The target is a Nuclear transport factor 2 family protein from Solirubrobacterales bacterium.
Target sequence: MTPEEKVAREFVSTFNRSELDAFVELLDPEVEIHGMRGLKKGPEEARSWATKKPGGVQQTILIEACESAADRVLLEVKREWRWEEDDELAYTDELFWLFGMRNEKVLSWRPFEDPEEARTAFDA
Starting nanobody sequence: EVQLVESGGGLVQAGGSLRLSCAASGSFFYLSSAGWYRQAPGKQRVVVASISSKNRTTYSNSVKGRFTISRDNAKNTVYLQMNSLKPEDTAVYYCWLEDDNNVYYWGQGTQVTVSS

A model of the two together, with the target as the first chain:
């Protein structure tokens, strides 16, 4: 397991467990999170993005596959959304999470729905 | 905070059609994934359809070919066109909306009743 793969896996673990101080320690100071509402820059905006919010359901990220090359890691992930009131599964989907790394820290995170787009970005 | 309002439910005979609407407040709707789930009395909640921000759709096997999910970003609205309705489609239908990979919003639901 490469250092980059270990960092990507710890990113997922700390995100799932809401261990936000540990999560921020994985991030390059210039980290870019390509979130749904736009780009988040730097560890404090990334912390805000990773902070769980009330909504009746909560997500958990399961890693189904991992591939690394040089400074990049591509995760195939399954997202599970569960109802807060009874922990029953509400919804799942499949995504690809592309990490760019620098100095064994996360420099970028970008999600893809389409495996071909994810593959193209990873191979680029 | 996002508010979701479902409408379009009602009573329909088997083989009929209904179109559900889910209106969302908020200017970020066009970036969100959305969908519908349903819950029949005494049953677990089941997601029946989803649509991504890039218009990629998924359907449960029980509705595939009969239901069509769509979105209108100008109106901040998600639709569920339900054709060839069966009594087993009877349920409360709820829409949901994902916000920034972190928060789900859920509506109050609209009742669909399909009589034989």
């Amino acid at each position: 397991m490469t250092p980059e793969e270990k960092v990507a896996r710890e990113f997922v673990s700390t995100f799932n467990r809401s261990e936000l101080d540990a999560f921020v320690e994985l991030l390059d100071p210039e980290v870019e999170i390509h979130g749904m509402r736009g780009l988040k820059k730097g560890p404090e905006e990334a912390r805000s993005w990773a902070t769980k919010k009330p909504g009746g359901v909560q997500q958990t990220i399961l890693i189904e596959a991992c591939e690394s090359a040089a400074d990049r890691v591509l995760l195939e992930v399954k997202r599970e959304w569960r109802w807060e009131e009874d922990d029953e599964l509400a919804y799942t989907d499949e995504l690809f999470w592309l990490f760019g790394m620098r100095n064994e820290k996360v420099l970028s995170w970008r999600p893809f729905e389409d495996p071909e787009e994810a593959r193209t970005a990873f191979d680029a | 905070e996002v508010q979701l309002v479902e409408s379009g439910g009602g009573l329909v005979q088997a083989g009929g059609s209904l179109r559900l609407s889910c209106a969302a407040s908020g200017s970020f709707f066009y970036l969100s994934s959305a969908g519908w789930y349903r819950q029949a009395p005494g049953k677990q909640r089941v997601v029946v359809a989803s649509i991504s921000s890039k218009n990629r759709t998924t359907y449960s096997n029980s509705v595939k070919g009969r239901f069509t999910i769509s979105r209108d970003n100008a109106k901040n609205t998600v639709y569920l066109q339900m054709n060839s309705l069966k009594p087993e489609d009877t349920a409360v239908y709820y829409c949901w909306l994902e916000d920034d990979n972190n928060v789900y919003y859920w509506g109050q639901g609209t009742q669909v009743t399909v009589s034989s």
Every structure here is a computed model, and every verdict on binding comes from scoring those models, not from a measurement. Residues are numbered sequentially along each chain.

Q: The first running best is the starting design. N101 lies in the binder's CDR3, and N101E replaces its neutral amide with a negatively charged acid. Is binding gained or reduced with N101E?

A: Reduced, by prediction. The starting design has no reliably modelled pose on the target, and neither does this one, so no contact can be credited to N101 or blamed on E101. The added charge is the obvious difference, but the models don't show what it meets. The starting design remains the running best.

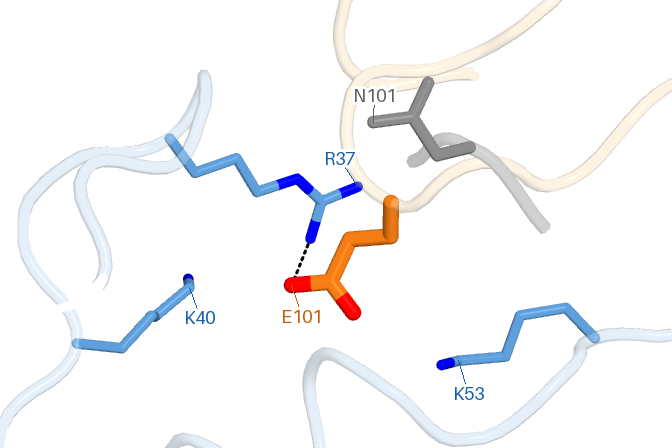
N101E, with the old side chain gray, the new one orange and target residues R37, K40 and K53 blue; the old binder is laid onto the new pose. Only one of the repeated predictions is pictured each time, with dashes for its possible hydrogen bonds; only those that persist from model to model count as bonds in the text.

Q: S32 sits in CDR1. Is it true, as my colleague thinks, that the S32R design binds the target more poorly than the running best?

A: Yes, your colleague is right, as far as the predictions go. S32R trades a small hydroxyl side chain for a long, positively charged one. With no dependable pose before or after, the contacts can't say why that costs anything. S32 stays.

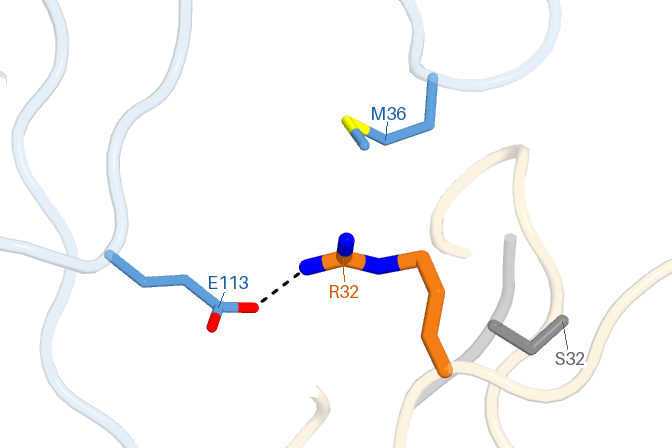
S32R, shown with target residues M36 and E113.

Q: S53 is in CDR2, and T53 would keep the hydroxyl while adding one methyl group. What's S53T likely to do to binding?

A: Likely diminish it, according to the models. This is a conservative mutation, yet it still ranks lower. Again neither version settles into a trustworthy pose, so the reason is open. S53 stays.

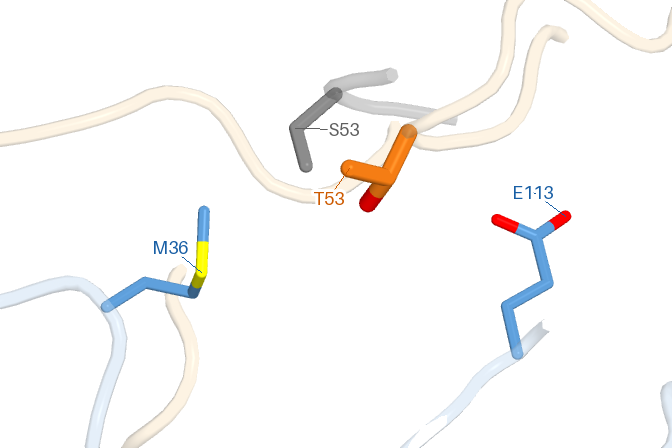
S53T, shown with target residues M36 and E113.

Q: Back to S32 in CDR1, this time with the gentler S32T. I'm curious whether it leaves the target bound more firmly than the running best does.

A: No, less firmly, the prediction says. Both a bulky charged residue and a close relative of serine have now ranked lower at position 32. Size may matter here, since each replacement is larger than serine, but without a settled pose that is only a guess. S32 is kept.

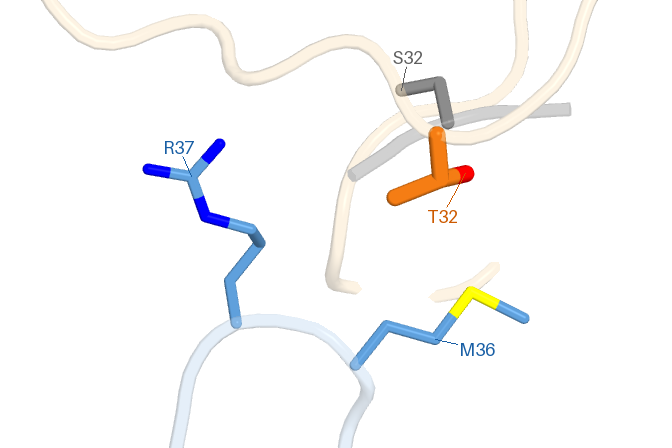
S32T, shown with target residues M36 and R37.

Q: S52, in CDR2, is another small hydroxyl residue, and S52K puts a long, positively charged side chain in its place. Does S52K compromise recognition of the target?

A: Yes, recognition is predicted to be compromised. No reliable contact is modelled for either S52 or K52, so the loss goes unexplained. The starting design is still the running best.

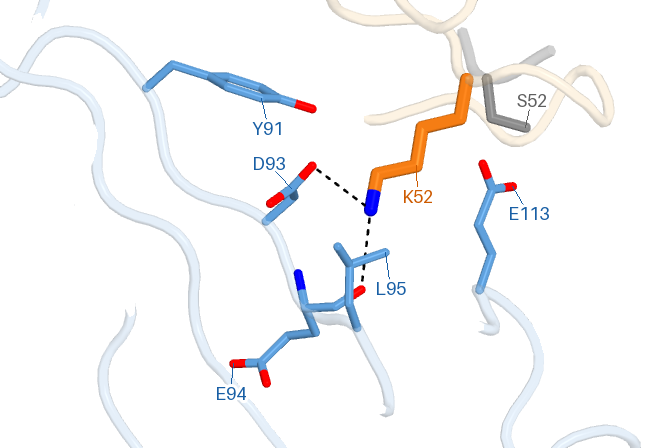
S52K, shown with target residues Y91, D93, E94, L95 and E113.

Q: D100 is an acid in CDR3, and D100S would remove its charge while keeping a small polar side chain. What's the verdict on D100S?

A: Unfavourable, with weaker binding predicted. The negative charge is what disappears, but no partner for it can be named while the pose is uncertain. D100 stays.

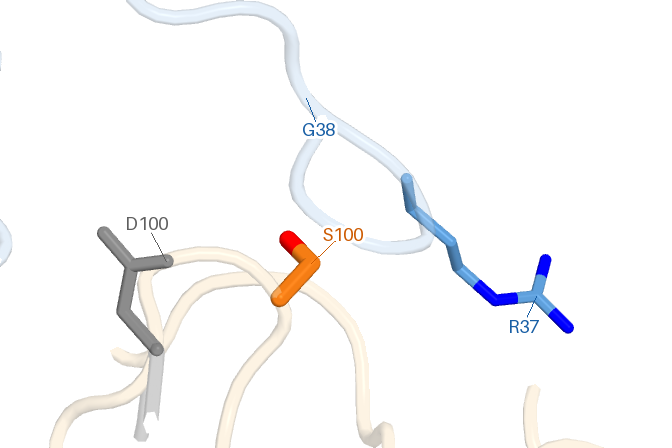
D100S, shown with target residues R37 and G38; the old binder is laid onto the new pose.

Q: Y104 is near the end of CDR3, and Y104H swaps its phenol ring for a smaller imidazole. Is binding gained or reduced with Y104H?

A: Gained, and by a large margin in the predictions. Y104 had no dependable contacts, whereas H104 rests against the target's V57 and W81. A compact aromatic ring plausibly suits that nonpolar, aromatic patch. Y104H is carried forward, and the new running best has contacts that can be read.

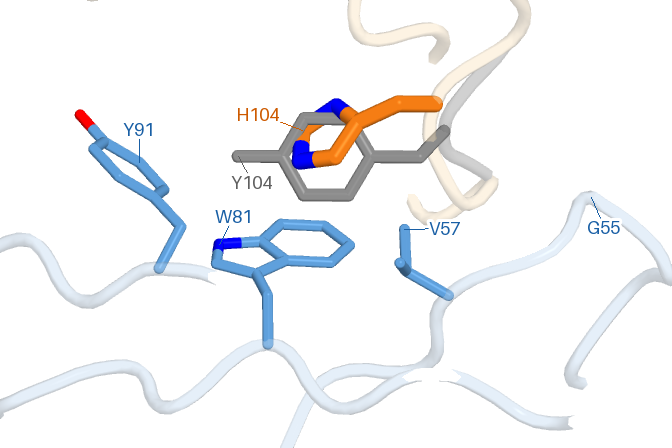
Y104H, shown with target residues G55, V57, W81 and Y91.

Q: L31, in CDR1, lies against the target's M36. Is it true, as my colleague thinks, that the L31P design binds more poorly than the running best?

A: No, binding is predicted to be comparable. P31 loses the contact with M36, and N101 no longer touches F15 and W49. In exchange, Y30 reaches R37, and the backbones of S53 and K54 hydrogen-bond to E113. The new contacts may offset the lost ones. With no gain, L31 stays.

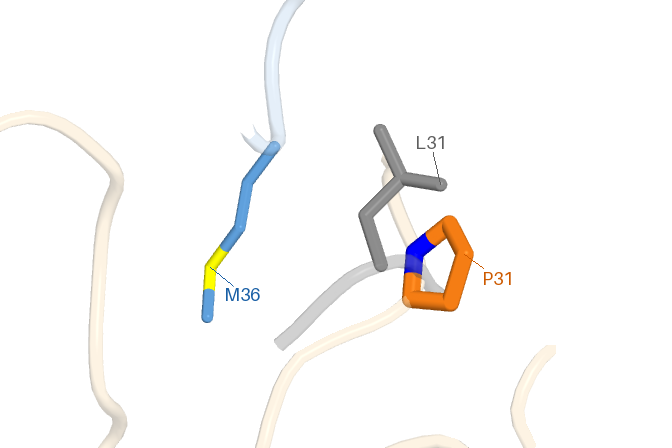
L31P, shown with target residue M36.

Q: What's D100M, which puts a nonpolar side chain in place of the CDR3 acid, likely to do to binding?

A: Likely diminish it, and severely, in the models. In the running best, D100 forms a salt bridge with the target's K40, hydrogen-bonds to the backbone of M36 and touches W49. With M100 the reliable pose is gone. Methionine can offer neither the charge nor the hydrogen bond, which probably accounts for much of the damage. D100 stays.

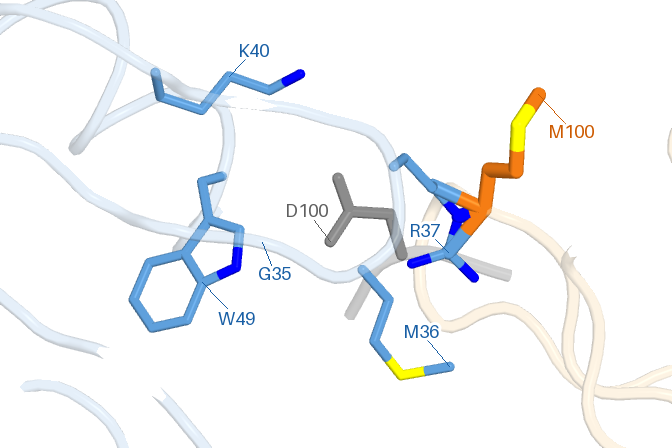
D100M, shown with target residues G35, M36, R37, K40 and W49.

Q: D99, next door in CDR3, makes a salt bridge with the target's R37, and D99R reverses its charge. Does the target end up bound more firmly than by the running best?

A: No, just as firmly, by prediction. R99 sits near R37 with the same charge, which should be unfavourable, and E98 and N101 lose contacts with M36 and F15. The K54 backbone gains a hydrogen bond to E113, which may compensate in part. The D99 salt bridge seems to be worth little overall. D99 stays.

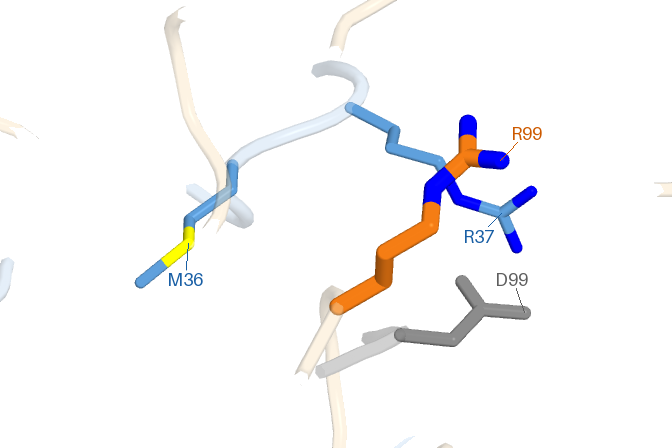
D99R, shown with target residues M36 and R37.

Q: D100S returns, now on the design carrying H104. Does it compromise recognition of the target?

A: Yes, recognition is again predicted to suffer. S100 lies against R37, but the salt bridge with K40 and the hydrogen bond to the M36 backbone are lost. The whole pose also shifts: W96 gains a hydrogen bond to Y91, while F28 and E98 lose contacts with R37 and M36. Loss of the acid's charge beside basic residues is a likely cause, though the shift blurs the comparison. D100 stays.

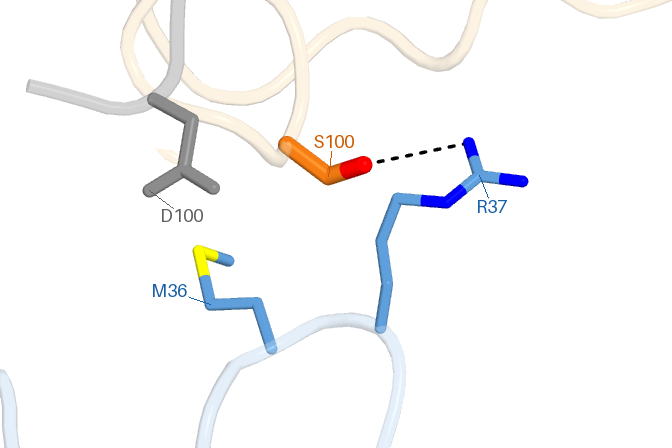
D100S, shown with target residues M36 and R37; the old binder is laid onto the new pose.

Q: Y105, late in CDR3, has no lasting contact with the target. What's the verdict on Y105K?

A: Neutral; predicted binding is unchanged. K105 only grazes G55, while V47 loses its contacts with A90 and Y91, and K54 its contact with E113. Those losses don't show in the ranking, and the contacts don't say why. Y105 stays.

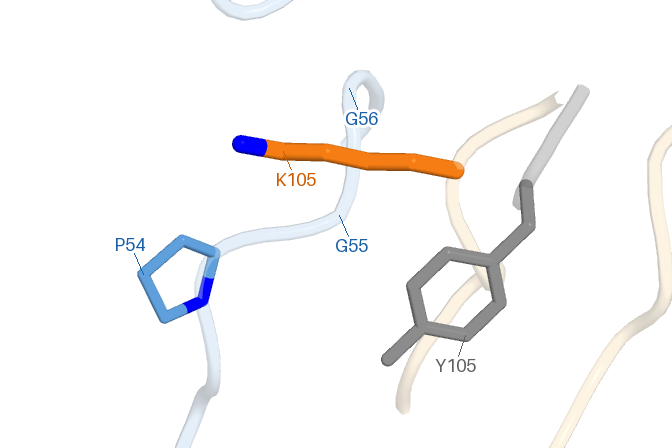
Y105K, shown with target residues P54, G55 and G56.

Q: V103, in CDR3, lies against the target's V57 and W81. Is binding gained or reduced with V103R?

A: Gained, a plain improvement in the predictions. R103 gives up those nonpolar contacts, and N101 loses F15 and W49, but the new side chain hydrogen-bonds to the backbone of P54. Arginine's length and polarity may make that possible where valine could not. V103R joins Y104H in the running best.

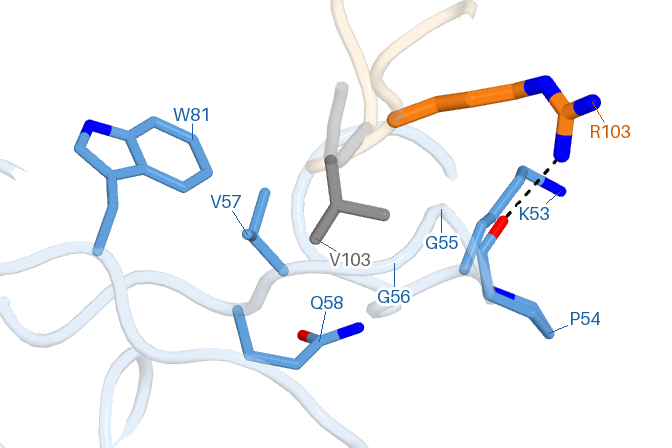
V103R, shown with target residues K53, P54, G55, G56, V57, Q58 and W81.

Q: E98, in CDR3, touches M36 and pairs with the target's R79, but also sits near the like-charged D93. Is it true, as my colleague thinks, that the E98R design binds more poorly than the running best?

A: No, it is predicted to bind far more strongly. R98 now forms a salt bridge with D93, hydrogen-bonds to Y91 and lies against W81, at the price of sitting near the like-charged R79. Elsewhere, D100 takes over the salt bridge with R37 that D99 had made, L31 reaches R37, and N102 meets W81. S53's hydrogen bond to E113 is lost. Arginine probably suits this spot because it can serve an acid and aromatic residues together. E98R is carried forward with Y104H and V103R.

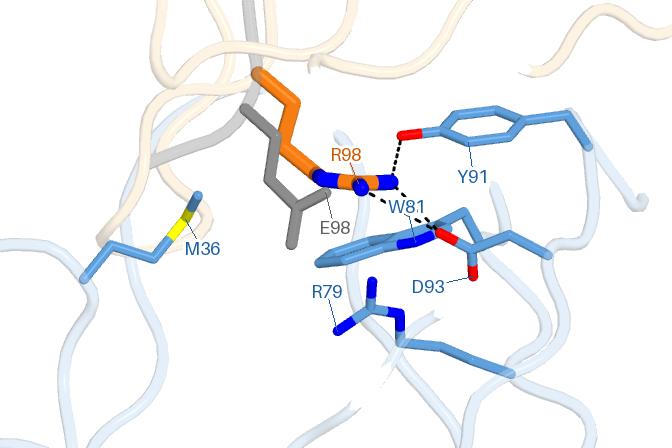
E98R, shown with target residues M36, R79, W81, Y91 and D93.

Q: N102, in CDR3, lies against W81. What's N102F, a large aromatic replacement, likely to do to binding?

A: Likely diminish it, the models suggest. F102 keeps W81 and adds W49 and Q59, and D100 gains a hydrogen bond to the backbone of R37. More contact does not bring a better ranking, and the contacts don't reveal the cost. N102 stays.

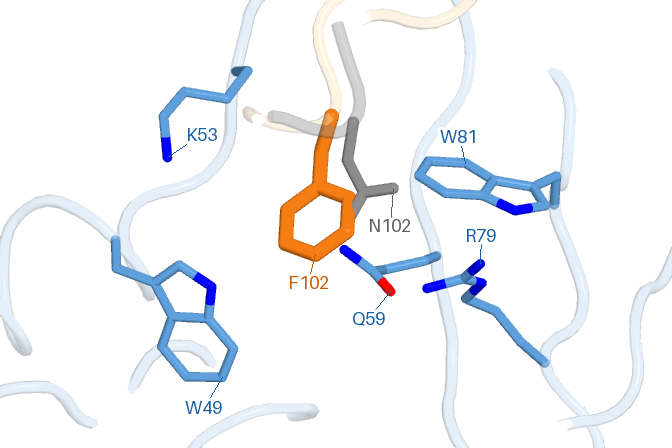
N102F, shown with target residues W49, K53, Q59, R79 and W81.

Q: D100 now pairs with R37 and also touches M36. I'm curious whether D100M leaves the target bound more firmly than this running best does.

A: No, far less firmly, by prediction. M100 still lies against R37, but the salt bridge is gone, as are the L31 contact with R37 and the R103 contact with P54. Touching R37 without an opposite charge appears to be a poor substitute. D100 stays.

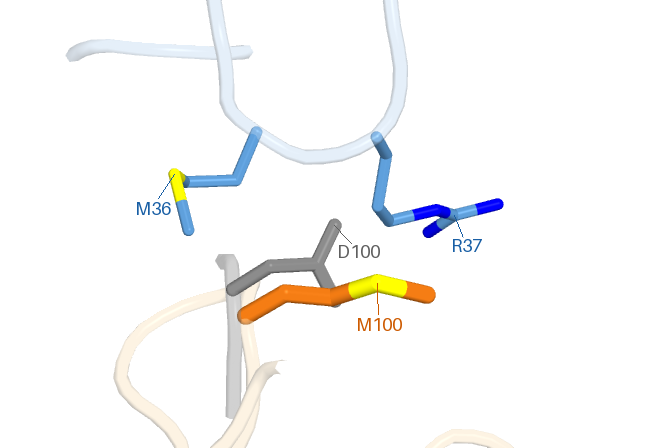
D100M, on the later running best, shown with target residues M36 and R37.

Q: Does D100I, with a branched nonpolar side chain, compromise recognition of the target?

A: Yes, severely, according to the prediction. No dependable pose remains with I100. Like methionine, isoleucine cannot pair with R37, which is the likeliest reason. D100 stays.

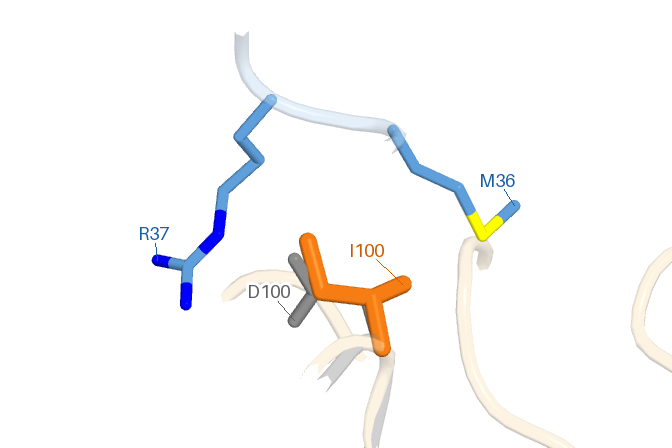
D100I, shown with target residues M36 and R37; the variant is laid onto the earlier design's pose.

Q: Which design is the overall best?

A: The one carrying Y104H, V103R and E98R, predicted to bind far more strongly than the starting design.
Final sequence: EVQLVESGGGLVQAGGSLRLSCAASGSFFYLSSAGWYRQAPGKQRVVVASISSKNRTTYSNSVKGRFTISRDNAKNTVYLQMNSLKPEDTAVYYCWLRDDNNRHYWGQGTQVTVSS

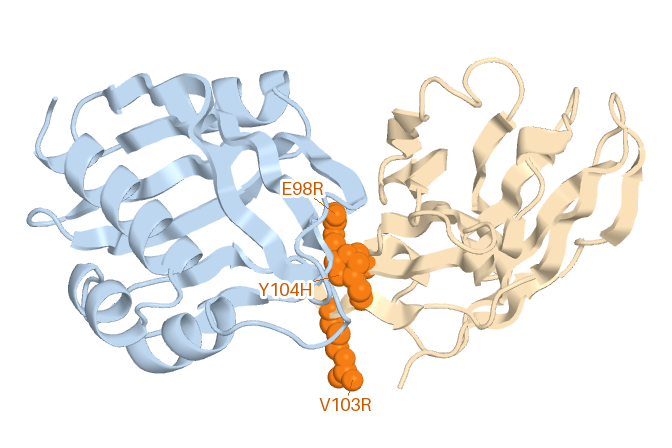
The whole final complex, with the target pale blue, the binder pale orange and the side chains that differ from the start as orange spheres.

Q: What does this target want from a binder?

A: The predictions favor a CDR3 that matches the target's charges and aromatic residues. Position 100 wants an acid facing R37: serine, methionine and isoleucine all rank lower there. Position 98 favors arginine over glutamate, near D93, Y91 and W81. Position 104 favors histidine over tyrosine, among G55, V57, W81 and Y91, and position 103 favors arginine over valine, beside P54. Position 102 does better with small, polar asparagine than with phenylalanine.

Around this core, the final model pairs R45 with E85 and D86, R56 with E113 and D114, and K54 with E117, while Y37 and W106 lie against W83. These positions were never varied, so their importance is inferred from contacts alone. Positions 31, 99 and 105 each tolerated the one mutation tried.

Avoid removing the acid at 100, and don't assume that a bigger side chain helps because it touches more. Be wary of replacing S32, S52 or S53 too, though those mutations were judged only before a reliable pose existed.